Researcher: The starting design is an antibody Fv, with heavy chain HC and light chain LC: VH: EVKLLESGPGLVAPSESLSITCTISGFSMRLYGASWIRQPPGKGLEWLGVIAAEDETNFNSLFKSRLSITRDNSKSQVFLEMDSLQTDDTAMYYCAKHIFNKIMNYWGQGTSVTVSS VL: EIVMTQSPKFMSTSIGDRVNITCKATQNVEENVTWYQQKPGQSPQALIFLADDRFTGVPARFTGSGSGTDFTLTINNVKSEDLADYFCLQNSNGIGTFGSGTKLEIK

Its target is a DUF6894 domain-containing protein from an unclassified Bradyrhizobium: MPRYSFHLNRNDKAALDIAGLTFLDHQAAWEEATMACGEMIRTIDGHLQPGAGWRMEVTDEAGKLIYRLRFIAESFE

Modelled complex:
């Protein structure tokens, strides 16, 4: 079964990485990534500040970017 | 909702071994690490070790020779084994879940372990 | 090994006061610091993660700051329910280290 890496990035702060986990396919890896993103958003308790951004990226074993999910907060005056 | 529950023996005789099971439920069952922490009565928190999502382990150097941490992802369980307990190992033992191996945000209620003859 | 030096060890304060608790790391830990509150008879509860982000349900009067080696937890407008022990944790490079704790008492 193929292996995937997961990268959680915040604006200008260091990335958080989990590397080399085995999943059935791209869809299974994506579903796990989206569940982890949901948990992260809930942990923030709606305090995601305008201008803040979080990015989850899924890469394959060769380092090729497969999926990206972004959390972006914007304010308008 | 993420929930953690520790299950352990309660009372252990000196020089015996300790086994504690942490049962975890939640959203992502693969993209997490788990740590073990203990708190002797009236004292601070002592970090014991961690098992990462990649199944790599790291231990507090003071306890490394006596500790083993394993996990069973199919049961969502993490296990602590500790050898050669003495009375100063008496403590509340906690498991905690790390979002993305890093953010240690969910703790169990703890399980009390007393080492006594 | 990374040591977290937490101060003060004890603090007695009045309702409405502002309290600062500090942790200093012996090495650069970037933003990898988490703050916990432990009320009497309870397990620790997470307050602040990644140095300055509040966990769900944590009142806005709790704020975290710092990066690198110097970190501060600030409690503004202290309330009676803030009576607790407070701990910092660094977990850079997969190894965790707690500060020794701060006992906050309310006069």
């Amino acid at each position: 079964m193929p292996r995937y890496s997961f990268h959680l990035n915040r604006n200008d702060k260091a990335a958080l990485d989990i590397a080399g986990l085995t999943f059935l396919d791209h869809q299974a890896a994506w579903e796990e990534a989206t569940m982890a993103c949901g948990e992260m958003i809930r942990t923030i308790d709606g305090h995601l500040q305008p201008g803040a951004g979080w990015r989850m990226e899924v890469t394959d074993e060769a380092g090729k970017l497969i999926y990206r999910l972004r959390f972006i907060a914007e304010s308008f005056e | 909702e993420v929930k953690l529950l520790e299950s352990g023996p309660g009372l252990v005789a000196p020089s015996e071994s300790l086994s504690i099971t942490c049962t975890i439920s939640g959203f992502s069952m693969r993209l997490y690490g788990a740590s073990w922490i203990r708190q002797p009565p009236g004292k601070g928190l002592e970090w014991l070790g961690v098992i990462a999502a990649e199944d790599e382990t790291n231990f507090n150097s003071l306890f490394k020779s006596r500790l083993s941490i394993t996990r069973d992802n199919s049961k969502s369980q993490v296990f602590l084994e500790m050898d050669s307990l003495q009375t100063d190992d008496t403590a509340m033992y906690y498991c905690a879940k790390h979002i993305f191996n890093k953010i240690m945000n969910y703790w169990g209620q703890g399980t009390s372990v007393t080492v006594s003859s | 090994e990374i040591v977290m030096t937490q101060s003060p060890k004890f603090m007695s304060t009045s309702i409405g006061d502002r309290v600062n608790i500090t942790c200093k790391a012996t090495q650069n830990v970037e933003e990898n610091v988490t703050w916990y509150q432990q009320k009497p008879g309870q397990s620790p509860q997470a307050l602040i993660f990644l140095a300055d982000d509040r966990f769900t349900g944590v009142p806005a009067r709790f704020t975290g700051s710092g990066s690198g080696t110097d970190f501060t937890l600030t409690i503004n407008n202290v309330k009676s329910e803030d009576l607790a022990d407070y701990f910092c944790l660094q977990n850079s490079n997969g190894i965790g280290t707690f500060g020794s704790g701060t006992k906050l008492e309310i006069k």

How does the antibody sit?

Modeller: The first HC loop lies along a target helix at E32, M35 and A36. The third HC loop reaches target strand residues, including F6, L8 and I18, and HC K97 forms a salt bridge with target E39. The LC meets the target around R10, K13 and T43. Numbering is sequential along each chain. Every structure and binding outcome here is a prediction, with no measurement behind it.

Researcher: What comes of HC R to K at position 30, L to F at 31 and E to D at 54?

Modeller: A large predicted loss. Originally, HC R30 and E54 hydrogen-bond to the target backbone at T22 and A19, while HC L31 nestles among target F6, I18, E32 and A36. Shorter polar side chains and a bulkier ring may fit poorly, but the variant cannot be placed reliably, and no single substitution can be blamed.

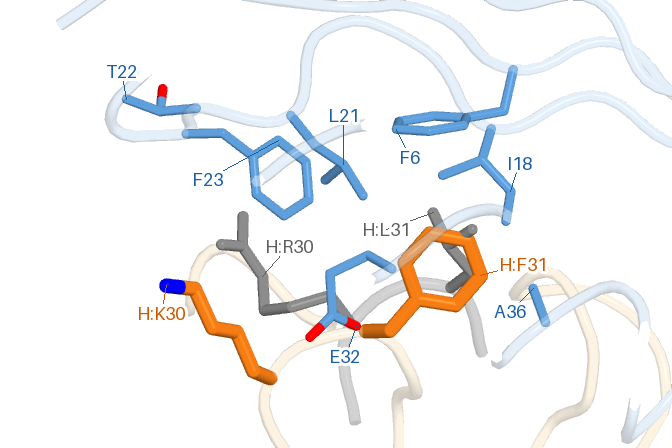
HC L to F at 31 and R to K at 30 near target F6, I18, T22 and E32, with old side chains gray, new ones orange and target residues blue. Throughout, dashed lines are the polar contacts of just the one model drawn; a bond that most other predictions lack is treated as absent in the text.

Researcher: And HC F to N at position 27, in the first loop?

Modeller: It is predicted to be harmless, with no gain, so the starting design remains the baseline. The ring rests against target R42, whereas asparagine only grazes E39 and R42. That packing seems to contribute little in this design.

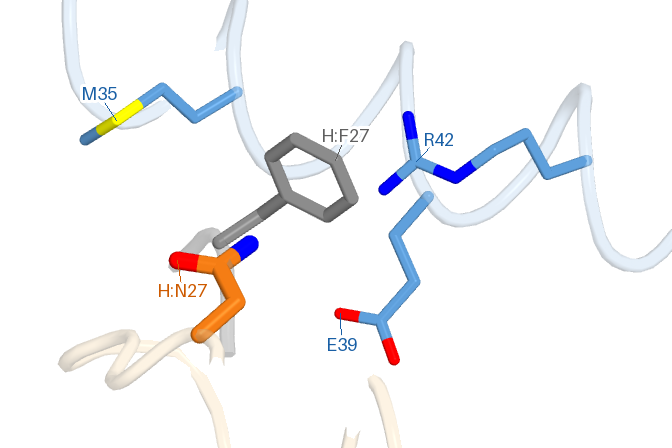
HC F to N at 27, beside target M35, E39 and R42.

Researcher: What about HC R to I at position 30 with A to L at 53?

Modeller: This variant is expected to be a much weaker binder. Isoleucine cannot reproduce arginine's side-chain hydrogen bond to target T22, and leucine may crowd target I18, where alanine fits. Both ideas are inferences, since the variant's placement is uncertain.

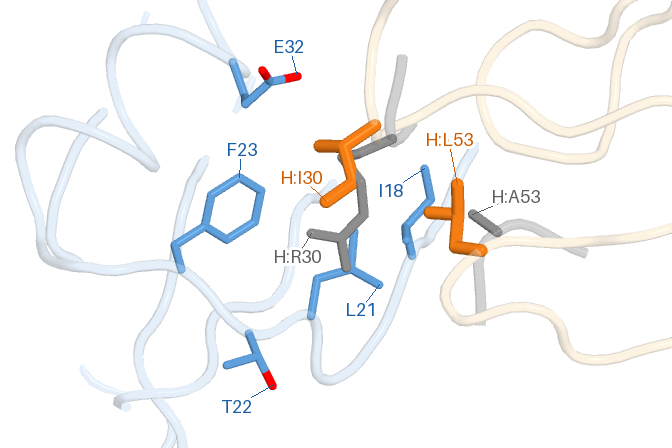
HC R to I at 30 and A to L at 53, near target I18, T22, F23 and E32.

Researcher: In the third loop, how does HC F to D at position 100 fare?

Modeller: It is predicted to be very harmful. Phenylalanine lies against target F6, L8, L16, D17, I18 and M56; aspartate meets only A15. A short, charged side chain probably cannot cover this largely hydrophobic patch.

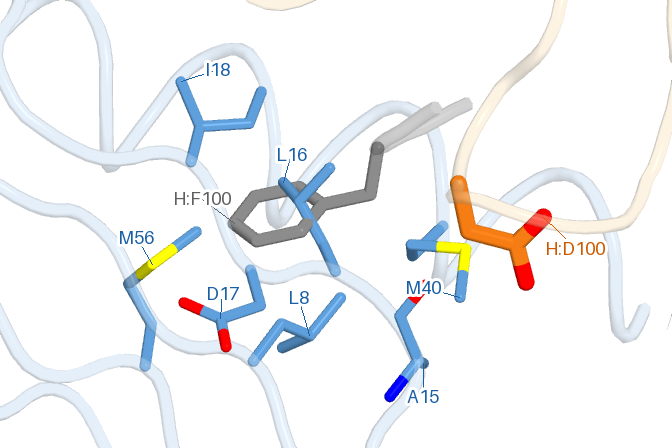
HC F to D at 100, with target L8, A15, L16, I18 and M56.

Researcher: And HC E to M at position 54, in the second loop?

Modeller: That gives a predicted loss. Glutamate touches target I18 and hydrogen-bonds to the A19 backbone, while methionine merely brushes T22. HC A53 also leaves target I18, suggesting that the polar contact helps seat this loop.

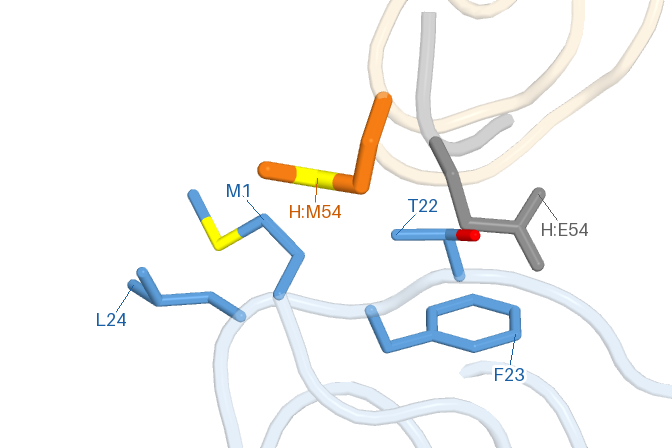
HC E to M at 54 near target T22, F23 and L24, with the old binder overlaid on the new pose.

Researcher: What does HC M to R at position 29 do?

Modeller: It brings a predicted gain and becomes the baseline. Either residue bonds to target E32 through its own backbone, so local contacts do not explain the result. Elsewhere, HC Y106 gains a hydrogen bond to target T43, and HC I103 moves from target M40 to I44.

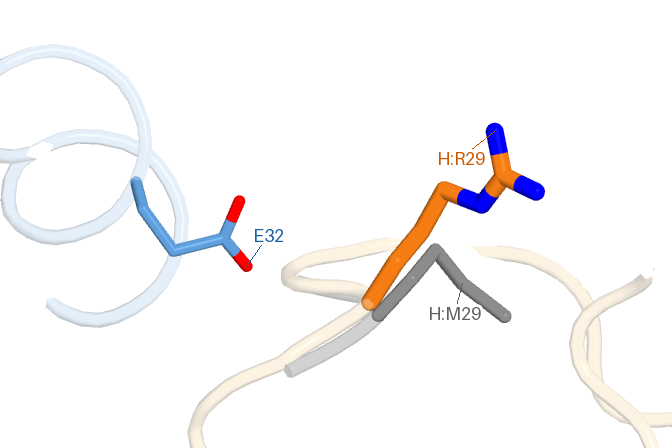
HC M to R at 29, beside target E32.

Researcher: How about HC I to F at position 99 with N to S at 105?

Modeller: The pair is predicted to be helpful, and both are carried forward. HC F99 keeps isoleucine's contacts with target E39 and M40, gives up T43, and adds L8, A36 and I44. At HC 105, packing against target T43 gives way to a faint touch on I44. The larger ring plausibly fills hydrophobic space between helix and strand, although neither substitution is assessed alone.

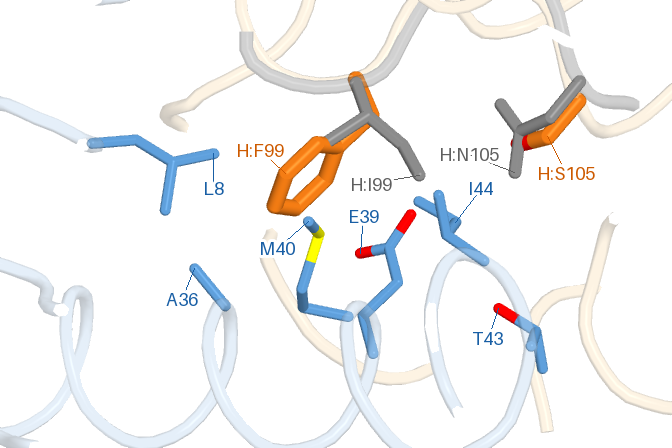
HC I to F at 99 and N to S at 105, with target L8, A36, M40, T43 and I44.

Researcher: Suppose HC R to K at position 30 and S to Q at 105 accompany LC D to E at 53?

Modeller: A weaker binder is expected. The pose shifts, and HC K30 keeps none of arginine's hold on target T22, F23 and E32. HC Q105 just skims target T43. LC D53 forms salt bridges with target R10 and K13, whereas glutamate keeps only the R10 bridge and leans on W54. Either chain could contribute to the loss.

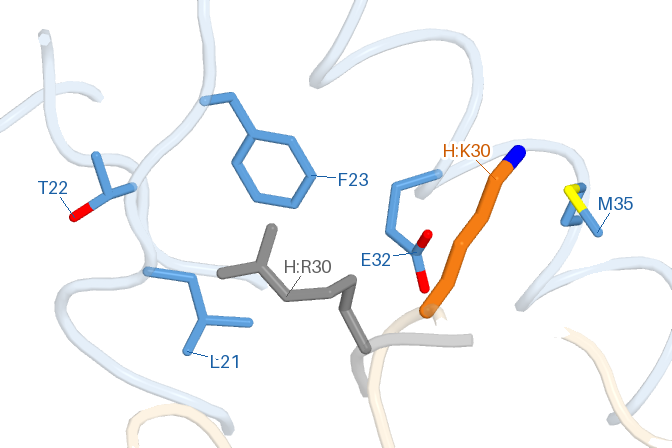
HC R to K at 30, near target T22, F23 and E32.

Researcher: What of HC L to F at position 31 and E to D at 54, plus LC F to W at framework position 49?

Modeller: The predicted loss is large. HC F31 sits against target F23 and E32, without leucine's contacts at F6 and I18. HC D54 also loses target I18, hardly reaching A19 through L21. LC W49 spreads over target L16, T43, I44 and W54, where phenylalanine meets I44 and D45. That broader contact apparently cannot offset the disturbed HC loops.

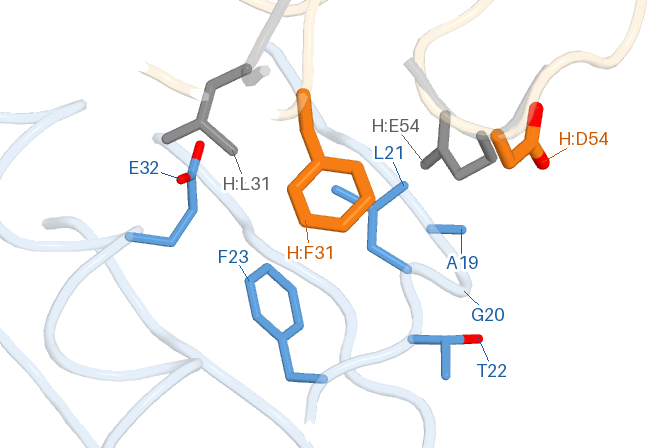
HC L to F at 31 and E to D at 54 near target A19, L21, F23 and E32, with the old binder overlaid on the new pose.

Researcher: And LC D to E at position 53 by itself?

Modeller: It is predicted to be harmful. The salt bridge from this second-loop position to target R10 survives, but the one to K13 disappears. Since the charge is unchanged, aspartate's shorter reach probably positions it better between those basic residues.

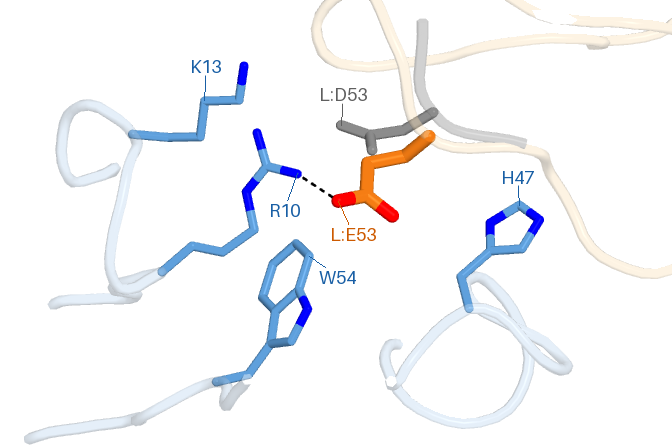
LC D to E at 53, with target R10, K13, H47 and W54.

Researcher: What if LC D to E at position 53 is paired with HC R to K at 30?

Modeller: Again there is a predicted loss against the baseline. LC E53 picks up target W54 and a hydrogen bond to H47, yet still misses K13. HC K30 retains target F23 but loses the bonds to T22 and E32, perhaps because lysine lacks arginine's broad hydrogen-bonding tip.

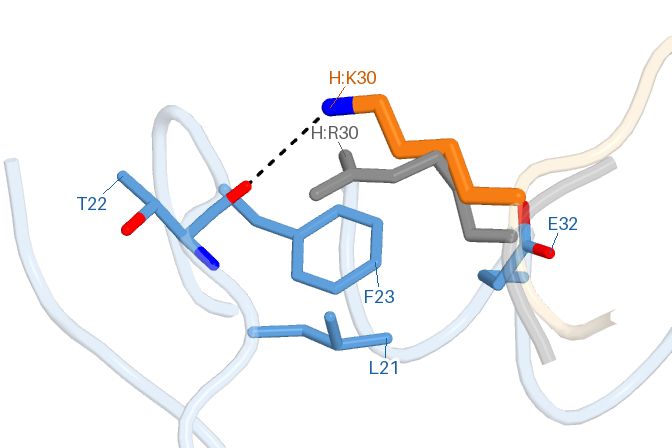
HC R to K at 30, beside target L21, T22, F23 and E32.

Researcher: How do HC L to M at position 31, HC S to L at 105 and LC F to V at 55 fare?

Modeller: Together they are expected to make a weaker binder. HC M31 preserves leucine's contacts, and HC L105 meets target I44 more fully than serine. LC V55, however, loses phenylalanine's close packing on target I44 and its backbone hydrogen bond to H47. That could be the cost, though it is not isolated.

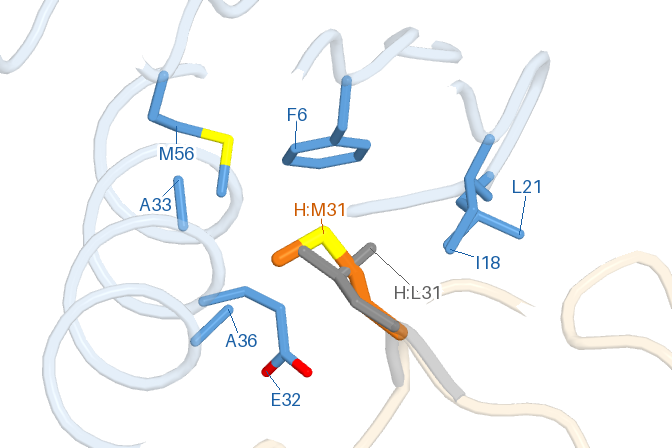
HC L to M at 31, among target F6, I18, E32 and A36.

Researcher: And HC Y to E at position 32?

Modeller: A much weaker binder is predicted. Tyrosine only grazes target I18 and glutamate makes no lasting contact, so direct contacts explain little. Neighbouring HC F27 and S28 lose interactions with target R42 and E32, hinting that tyrosine supports the loop's shape.

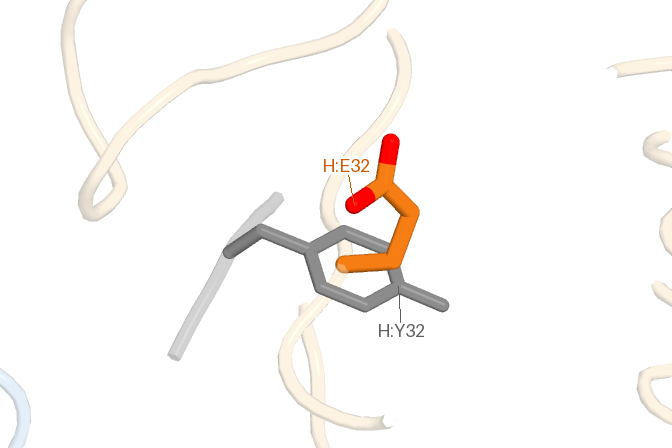
HC Y to E at 32, with no target residue close enough to draw.

Researcher: What happens with HC F to S at position 100?

Modeller: It gives a predicted loss. Of the ring's broad strand patch, serine retains only target L16. The penalty is milder than with aspartate, though on a different baseline, and both results suggest that this site needs hydrophobic bulk.

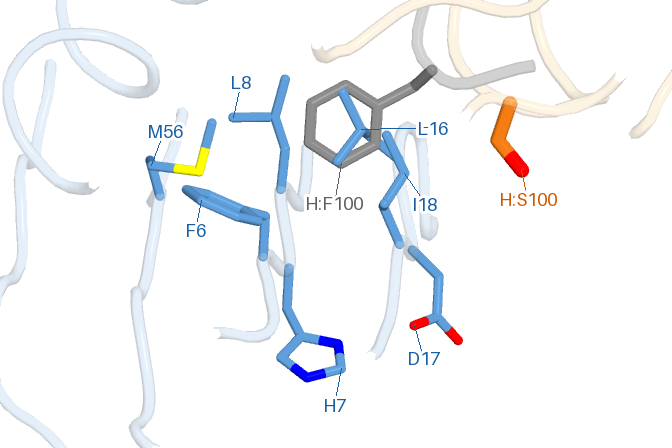
HC F to S at 100, with target F6, L8, L16, I18 and M56.

Researcher: How about HC F to V at position 27 and S to G at 28, with LC F to L at 55?

Modeller: The combination is predicted to be harmful. HC F27 now lies along target M35, G38, E39 and R42, and HC S28 hydrogen-bonds to target E32 and E39. Neither replacement holds on to that helix. LC L55 preserves the contacts with target I44 and H47, making the HC substitutions the likelier cause.

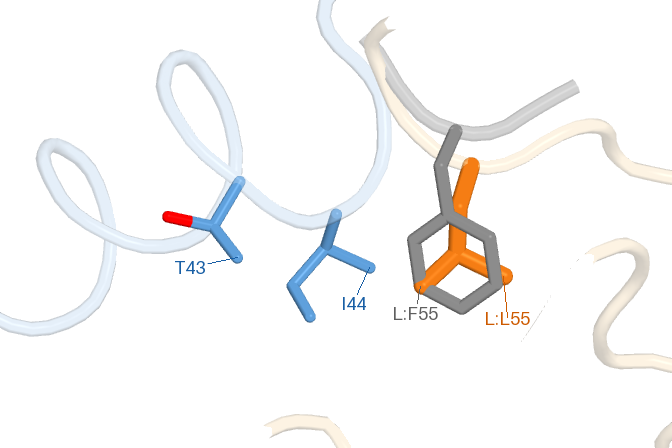
LC F to L at 55, beside target T43 and I44.

Researcher: What comes of HC D to G at position 55, with LC N to F at 32 and R to N at 54?

Modeller: This variant is expected to be a stronger binder and becomes the baseline. HC 55 has no stable target contact either way. LC F32 newly brushes target A14 and L16, while LC N54 trades arginine's hydrogen bond and packing at target H47 for glancing contacts with I44 and H47. These hardly explain the gain. It may be indirect, as HC F27 gains target T43, HC S105 settles against target I44, and LC E31 bonds to the target A14 backbone.

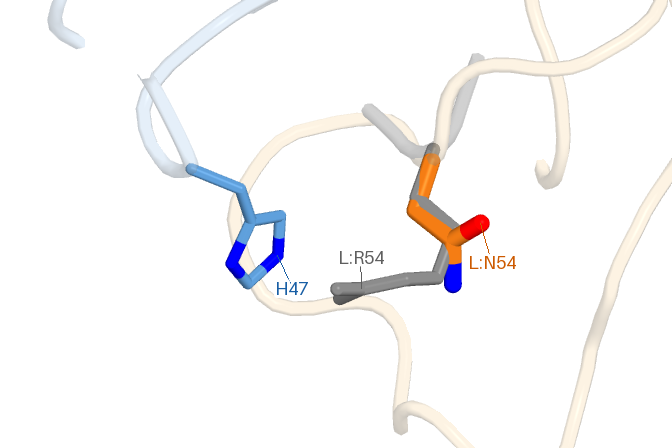
LC R to N at 54, beside target H47.

Researcher: And HC S to N at position 28 with K to Q at 102?

Modeller: Predicted binding is about unchanged, so the baseline stays. HC Q102 rests on target L16 as lysine does. HC N28 loses serine's helix contacts, and HC F27 loses some of its own. The contacts do not explain why this is tolerated.

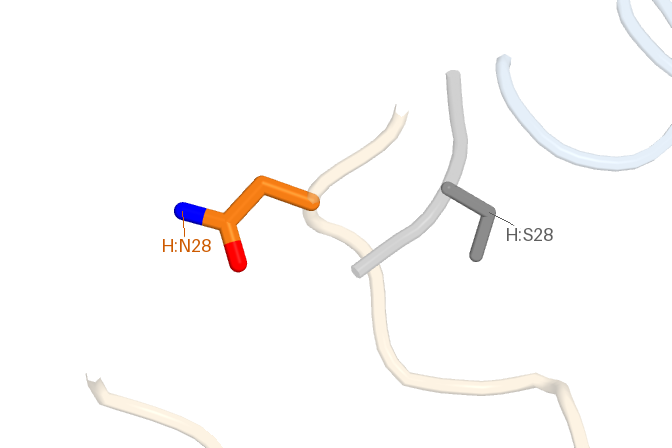
HC S to N at 28, with the old binder overlaid on the new pose and no target residue close enough to draw.

Researcher: Which design is best overall?

Modeller: The current baseline, with a large predicted gain over the start and a confidently modelled interface. Its HC carries M to R at position 29, D to G at 55, I to F at 99 and N to S at 105. Its LC carries N to F at 32 and R to N at 54.

Its sequence is: VH: EVKLLESGPGLVAPSESLSITCTISGFSRRLYGASWIRQPPGKGLEWLGVIAAEGETNFNSLFKSRLSITRDNSKSQVFLEMDSLQTDDTAMYYCAKHFFNKIMSYWGQGTSVTVSS VL: EIVMTQSPKFMSTSIGDRVNITCKATQNVEEFVTWYQQKPGQSPQALIFLADDNFTGVPARFTGSGSGTDFTLTINNVKSEDLADYFCLQNSNGIGTFGSGTKLEIK

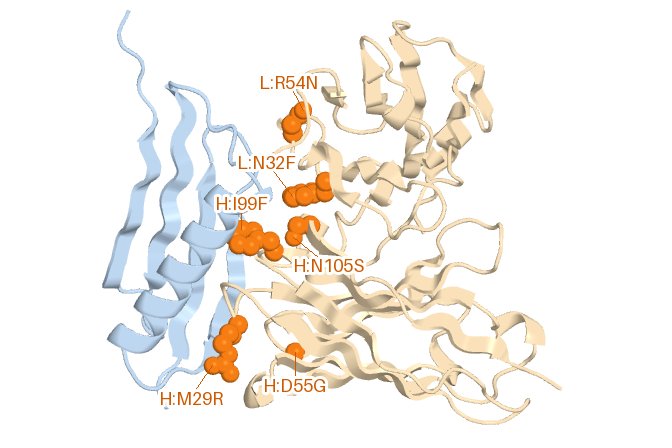
The whole final complex, with the target pale blue, the binder pale orange and side chains that differ from the start as orange spheres.

Researcher: What does this target want from a binder?

Modeller: The predictions favor hydrophobic bulk against the target's strands and helix, most clearly HC F100, accompanied by HC F99 and L31. Around that core they favor well-placed polar groups: HC E54 at the target A19 backbone, the short acid LC D53 between target R10 and K13, and probably HC R30 at target T22, though it is only changed in combinations. HC R29 and Y32 are also preferred, apparently for indirect reasons.

They argue against small polar residues at HC 100, glutamate at HC 32 or LC 53, methionine at HC 54, and combinations that put a ring at HC 31. HC 27 and 28 each tolerate asparagine in the settings tried, but even a substitution that keeps the charge can weaken predicted binding when it changes a side chain's reach.